Client: What stands out at this site on the target, a putative bacterial pterin-4-alpha-carbinolamine dehydratase?

Consultant: A histidine near the end of a helix, able both to hydrogen bond and to pack against other side chains. Beside it lie a short loop and a strand.

Client: The target sequence is: MSELANQRCEACRADAPKVSEQELAELMHAIPDWQPVSEQGVLQLRREFIFRNFKEALAFTNRLGELAEAEFHHPGILTEWGKVTVTWWTHKIQGLHRNDFIMAARTDALFK

The starting nanobody, numbered sequentially along its chain, is: EVQLVESGGGLVQAGGSLRLSCVASGITGDLNFMAWYRQPPGNERDWVATIINEFTFYADSVKGRFTVSRDNAKNTLYLQMNSLEPEDTATYYCWDQTRKIWGQGTLVTVSS

Computed backbone of the complex, before any changes:
């Protein structure tokens, strides 16, 4: 398990700064299977997780949902037959906070 | 076996330009998560630029002057360096995050 996944999420105020380019480049080392994406100018972290069927995809979705509730930080989750697409970003700041990288690393840990 | 070989370094006057290349051999996929680092004489290796898919990120010291790009058809990562300054003098290394390998480095010397 990466050291990033073990870090505690911080409360994020609406005026918190987004991660800098330096911080993003460094944090991405811990989550190399995630891709930065931009949706309507909002930078996000996205990864597709592949499964054998819908049942396994739904089970992963539910485990991720429980993690998100426990941390009070929630991703976009798109569940399809054999695939779950997970997107992390911080709505309050319309971009990426360190918490998004922590949660991405924890999401990887759920997948094995 | 995957190898990274940098080239394009040399001696250049301040204000000049160089284009560095990093050719990957023995790979079976794309160069989706790549970076450039540099090591000034007698100093630690510093981050310069990162490319992840279509997104690029730069150290503040090079932003606006350096451009990272990639040609997956040629398995080659590029660093276009413009408006070079003496403090840009360093050995430049490419890094492949997916495969966890370094190139051997190419020396850039910027004279005043």

Consultant: That histidine is target H29. Every structure and outcome here comes from computation, not experiment. Each mutant is compared with the baseline, the best design up to that point.

Client: Should I52M in the binder's CDR2 be avoided?

Consultant: In this design, yes: predicted binding drops sharply. Binder I52 packs against target M28 and P36, bridging helix and strand. The mutant has no reliable pose, so contacts cannot explain the loss. We keep the starting design.

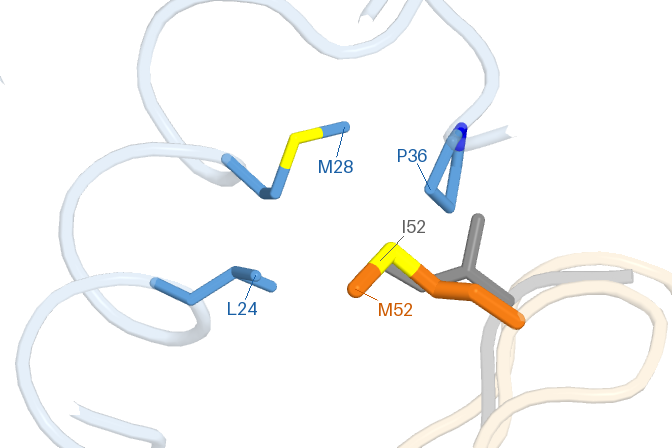
I52M near target L24, M28 and P36, with the old side chain gray, the new one orange and target residues blue. The close-ups each come from a single predicted structure, whose polar contacts are dashed; the text counts only contacts that most of the models share.

Client: Do F33L, T50V and Q97L together reduce binding?

Consultant: Yes, greatly, by prediction. Binder F33 in CDR1 rests on target M28 and P32, T50 in CDR2 grazes target A25, and Q97 in CDR3 hydrogen bonds to target H29 and its backbone. Leucine's side chain cannot make those bonds, but with combined edits and no dependable pose, the cause stays open.

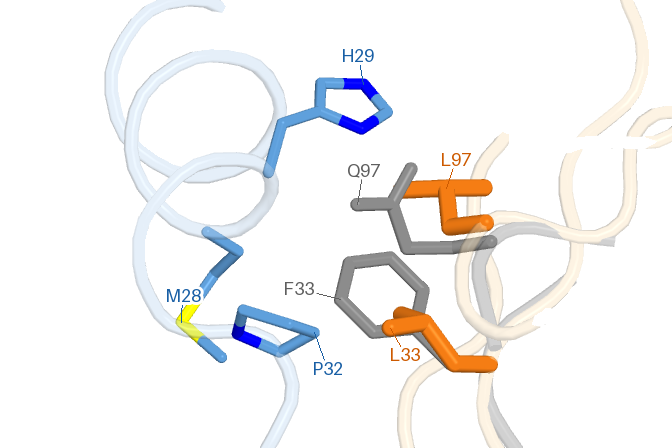
Q97L and F33L, overlaid on the baseline pose, with target M28, H29 and P32.

Client: Say we engineer F55P into CDR2. Gain, loss, or no real change?

Consultant: A large predicted loss. Binder F55 covers target P36, V37, S38 and L43, a mostly nonpolar patch. Proline has less reach and constrains the backbone, which may be why no convincing pose emerges.

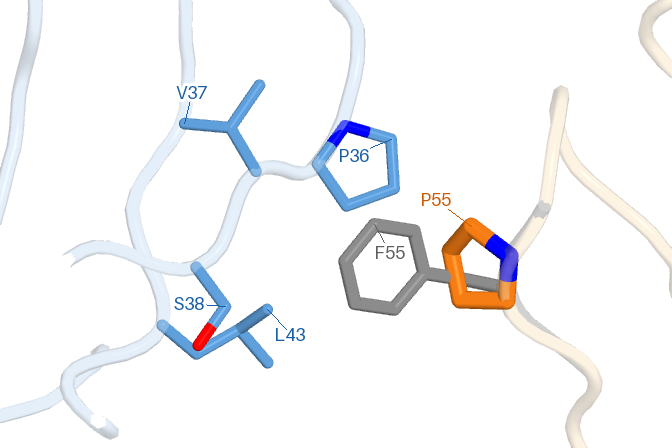
F55P, overlaid on the baseline pose, with target P36, V37, S38 and L43.

Client: What would you expect Y58Q to do to binding strength?

Consultant: Probably weaken it greatly. Binder Y58 in CDR2 hydrogen bonds to target E21 through its backbone. Glutamine could do that too, so this contact does not explain why the mutant's placement becomes uncertain.

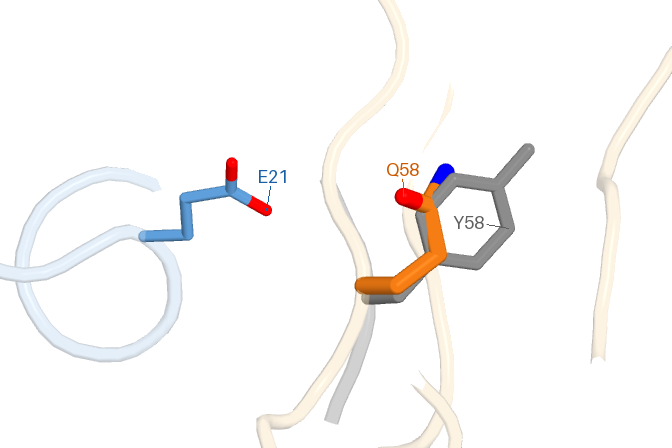
Y58Q beside target E21.

Client: We are choosing designs to keep. Should a mutant with F33M, F55L and Q97Y bind worse than the baseline?

Consultant: No, it is predicted to bind far better, and becomes the baseline. Binder M33 keeps target P32 but gives up M28, while L55 keeps P36 and V37 but releases S38 and L43. Binder Y97 trades the hydrogen bonds to target H29 for one to the backbone of A25, and packs against both M28 and H29. A ring with a polar tip plausibly suits that helix face, though no edit can take sole credit.

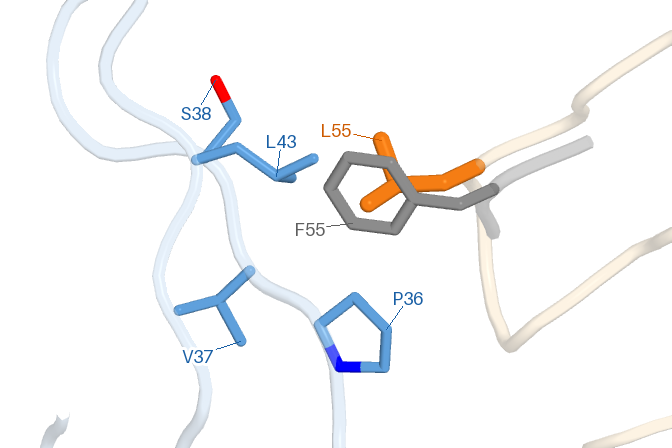
F55L with target P36, V37, S38 and L43.

Client: Should M33R be avoided?

Consultant: No, it boosts predicted binding, so we carry it forward. Where methionine only packs on target P32, binder R33 hydrogen bonds to that residue's backbone and lies against target Q35. A long hydrogen bond donor seems well matched to the loop's exposed carbonyls.

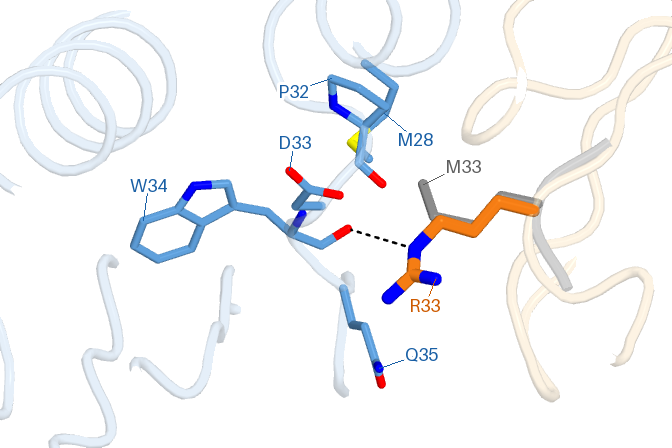
M33R with target M28, P32, D33, W34 and Q35.

Client: Does F57D reduce binding?

Consultant: Yes, severely in the prediction, which yields no trustworthy pose. Binder F57 in CDR2 sits against target E21, L24 and P36. Aspartate removes the ring and would bring negative charge near E21, both likely costs.

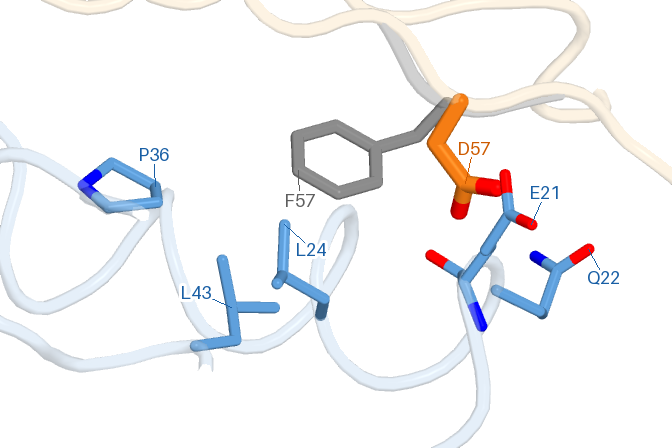
F57D, overlaid on the baseline pose, with target E21, Q22, L24, P36 and L43.

Client: Say we put in L55V. Gain, loss, or no real change?

Consultant: A predicted loss. The shorter valine keeps target P36 but exchanges V37 for L43. Elsewhere, binder R33 shifts from target Q35 toward M28 and P32, and target H29 loses its hydrogen bond with binder Y37 and its packing with binder W95. Leucine's reach may help seat the whole interface, so it stays.

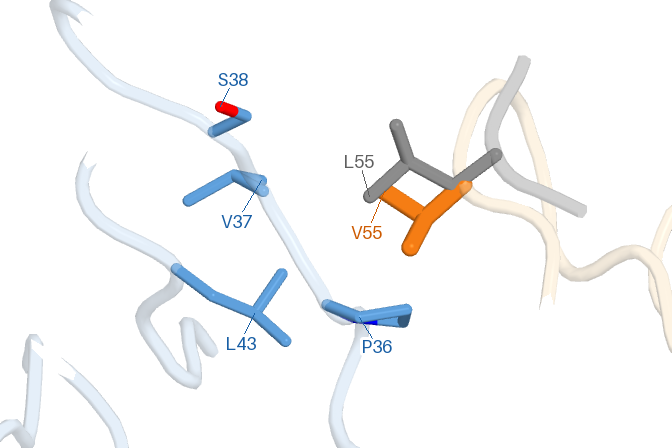
L55V with target P36, V37, S38 and L43.

Client: What do you expect from K100L in CDR3?

Consultant: Probably weaker binding. Binder K100 only brushes target H29 and P32, and leucine brushes just P32. Such faint contacts do not explain the drop. We keep lysine.

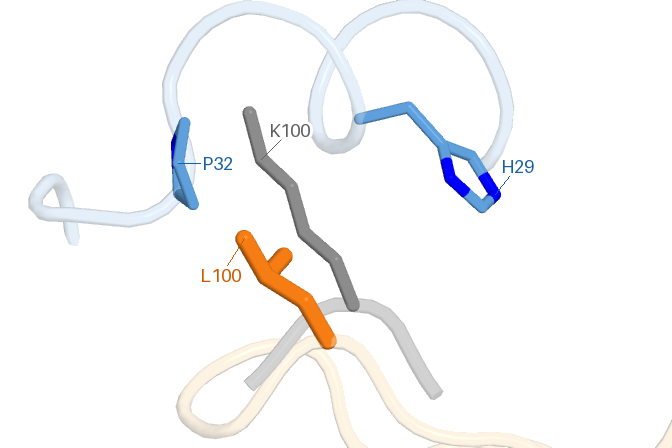
K100L near target H29 and P32.

Client: Should a Y97N mutant bind worse than the baseline?

Consultant: Yes, it is predicted to. Asparagine hydrogen bonds to target H29 and packs on it, but lacks tyrosine's contacts with A25 and M28. Binder Y37 and W95 also let go of H29, and R33 shifts as it does with L55V. This suggests that spanning the helix is worth more than bonding to the histidine from this position.

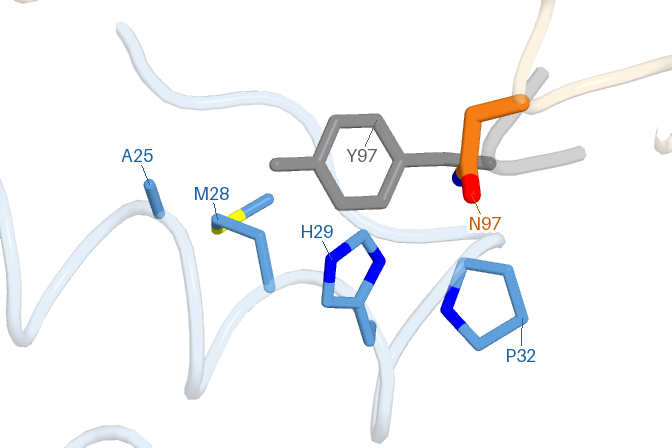
Y97N with target A25, M28, H29 and P32.

Client: Should A59S in CDR2 be avoided?

Consultant: Not necessarily; it is predicted to be neutral. Alanine and serine both just skim target Q22, and the added hydroxyl finds no steady partner on the target. The baseline stands.

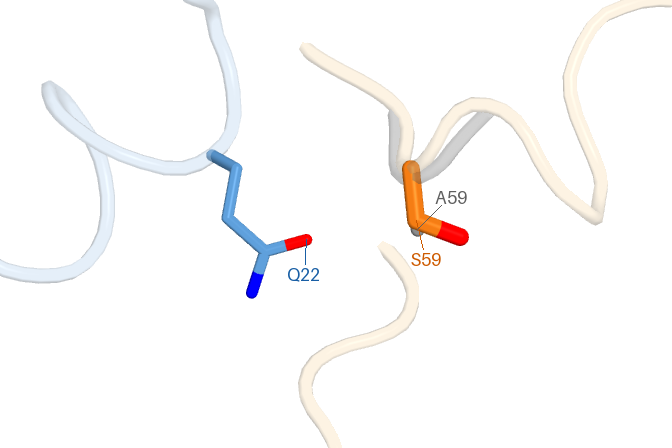
A59S near target Q22.

Client: Does A59Q reduce binding?

Consultant: No, predicted binding holds. Even glutamine hardly meets target Q22, and binder R33 loses its packing on target Q35 at no apparent cost. Position 59 seems peripheral, and alanine remains.

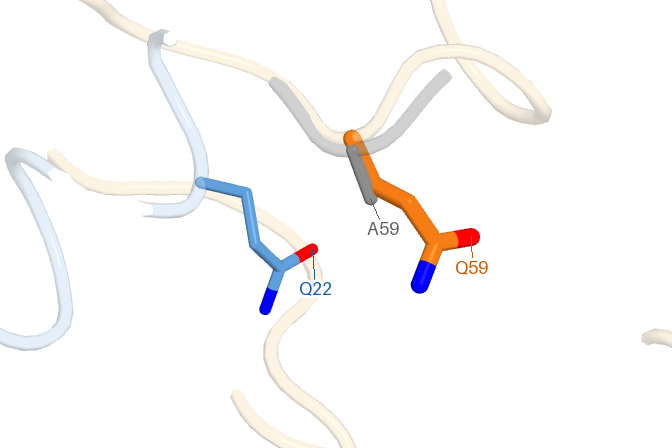
A59Q near target Q22.

Client: Say we combine I52V, T56S and F57Y. Gain, loss, or no real change?

Consultant: A large loss, as modelled. Binder V52 keeps target P36 but no longer reaches M28. Binder S56, like threonine, only grazes target E21. Binder Y57 retains target E21 and L24 but swaps P36 for L43, and binder L55 also leaves P36. Thinner packing around M28 and P36 may be responsible, but the edits' effects cannot be separated.

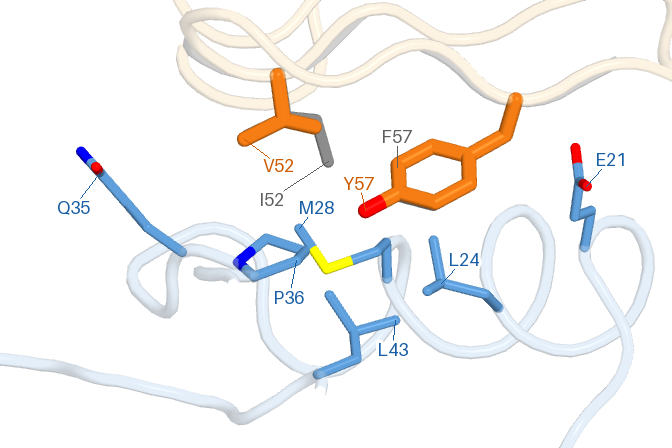
F57Y and I52V with target E21, L24, M28, Q35, P36 and L43.

Client: What would you expect I52M to do on the present baseline?

Consultant: Probably strengthen binding, and this mutant becomes the baseline. Binder M52 keeps isoleucine's packing on target M28 and P36 and adds a backbone hydrogen bond to Q35. Binder N53 now packs against Q35, while R33 no longer does. The same edit is very unfavorable in the starting design, so its value apparently depends on the residues now at binder positions 33, 55 and 97.

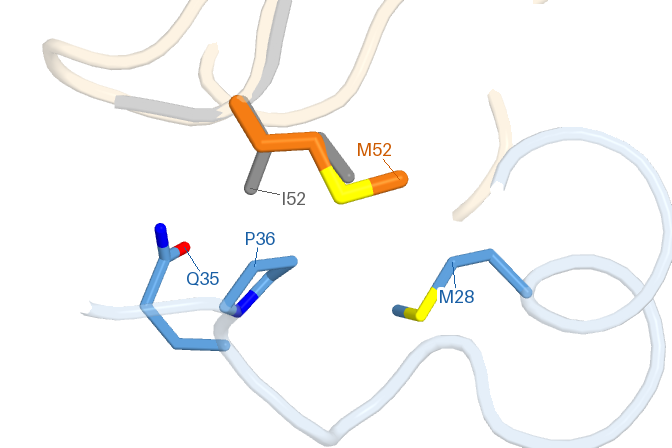
I52M with target M28, Q35 and P36.

Client: Should a mutant with N53L, Y97Q and K100R bind worse than the baseline?

Consultant: Yes, far worse by prediction. Binder L53 still packs on target Q35 but forfeits asparagine's hydrogen bond. Binder Q97 loses the bond to target A25 and scarcely reaches M28 and H29, and R100 has no lasting target contact. The lost bonds and packing are plausible causes, with each edit's share unknown.

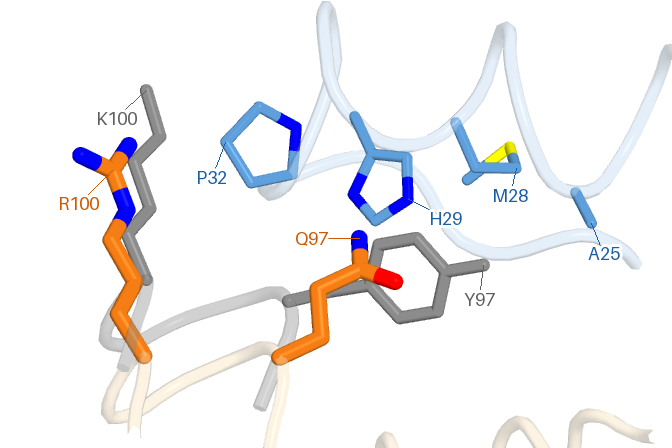
Y97Q and K100R with target A25, M28, H29 and P32.

Client: Should R33Y, Y58L and Y97N together be avoided?

Consultant: Yes, predicted binding falls steeply, leaving no credible pose. In the baseline, binder R33 hydrogen bonds to the backbone of target P32 and W34, Y58 to target E21, and Y97 spans the helix. Y97N is already unfavorable alone, but the other edits may contribute.

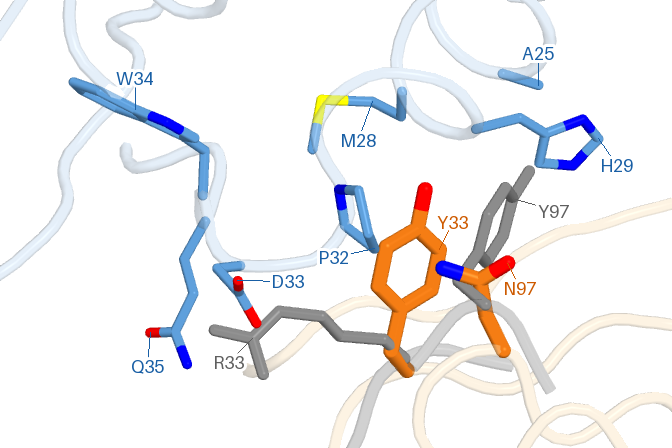
R33Y and Y97N with target A25, M28, H29, P32, D33, W34 and Q35.

Client: Which design is best overall?

Consultant: The one carrying F33R, I52M, F55L and Q97Y. It has a confidently modelled interface and is predicted to bind far better than the start.

Its sequence is: EVQLVESGGGLVQAGGSLRLSCVASGITGDLNRMAWYRQPPGNERDWVATIMNELTFYADSVKGRFTVSRDNAKNTLYLQMNSLEPEDTATYYCWDYTRKIWGQGTLVTVSS

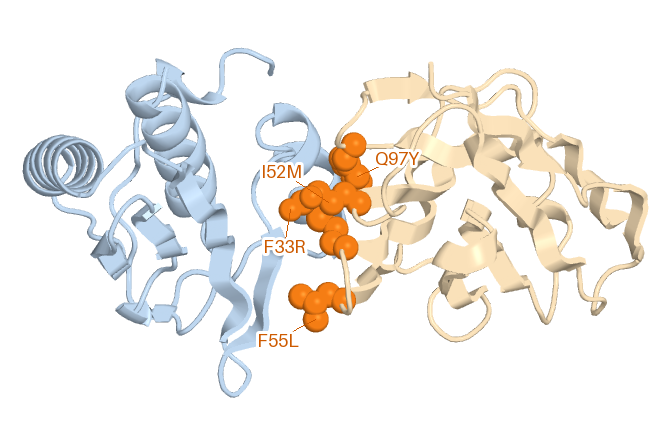
The final complex, with the target pale blue, the binder pale orange and side chains that differ from the start as orange spheres.

Client: So what does this target want from a binder?

Consultant: The predictions favor tyrosine at binder 97, covering target M28 and H29 and bonding to the backbone of A25, with binder Y37 and W95 also holding H29. At binder 33 they favor arginine, donating hydrogen bonds to the loop backbone. Around target P36 they favor nonpolar side chains with enough reach: leucine at binder 55 and, in this final setting, methionine at 52, beside N53 bonded to target Q35.

The helix's other end is held by binder F57 on target E21 and L24, Y58's backbone bond and K63's salt bridge to E21, and framework W47 on E21, Q22 and A25, though W47 and K63 are never varied. Binder 59 tolerates serine or glutamine. The predictions argue against proline or valine at 55, aspartate at 57, glutamine at 58, asparagine at 97 and leucine at 100.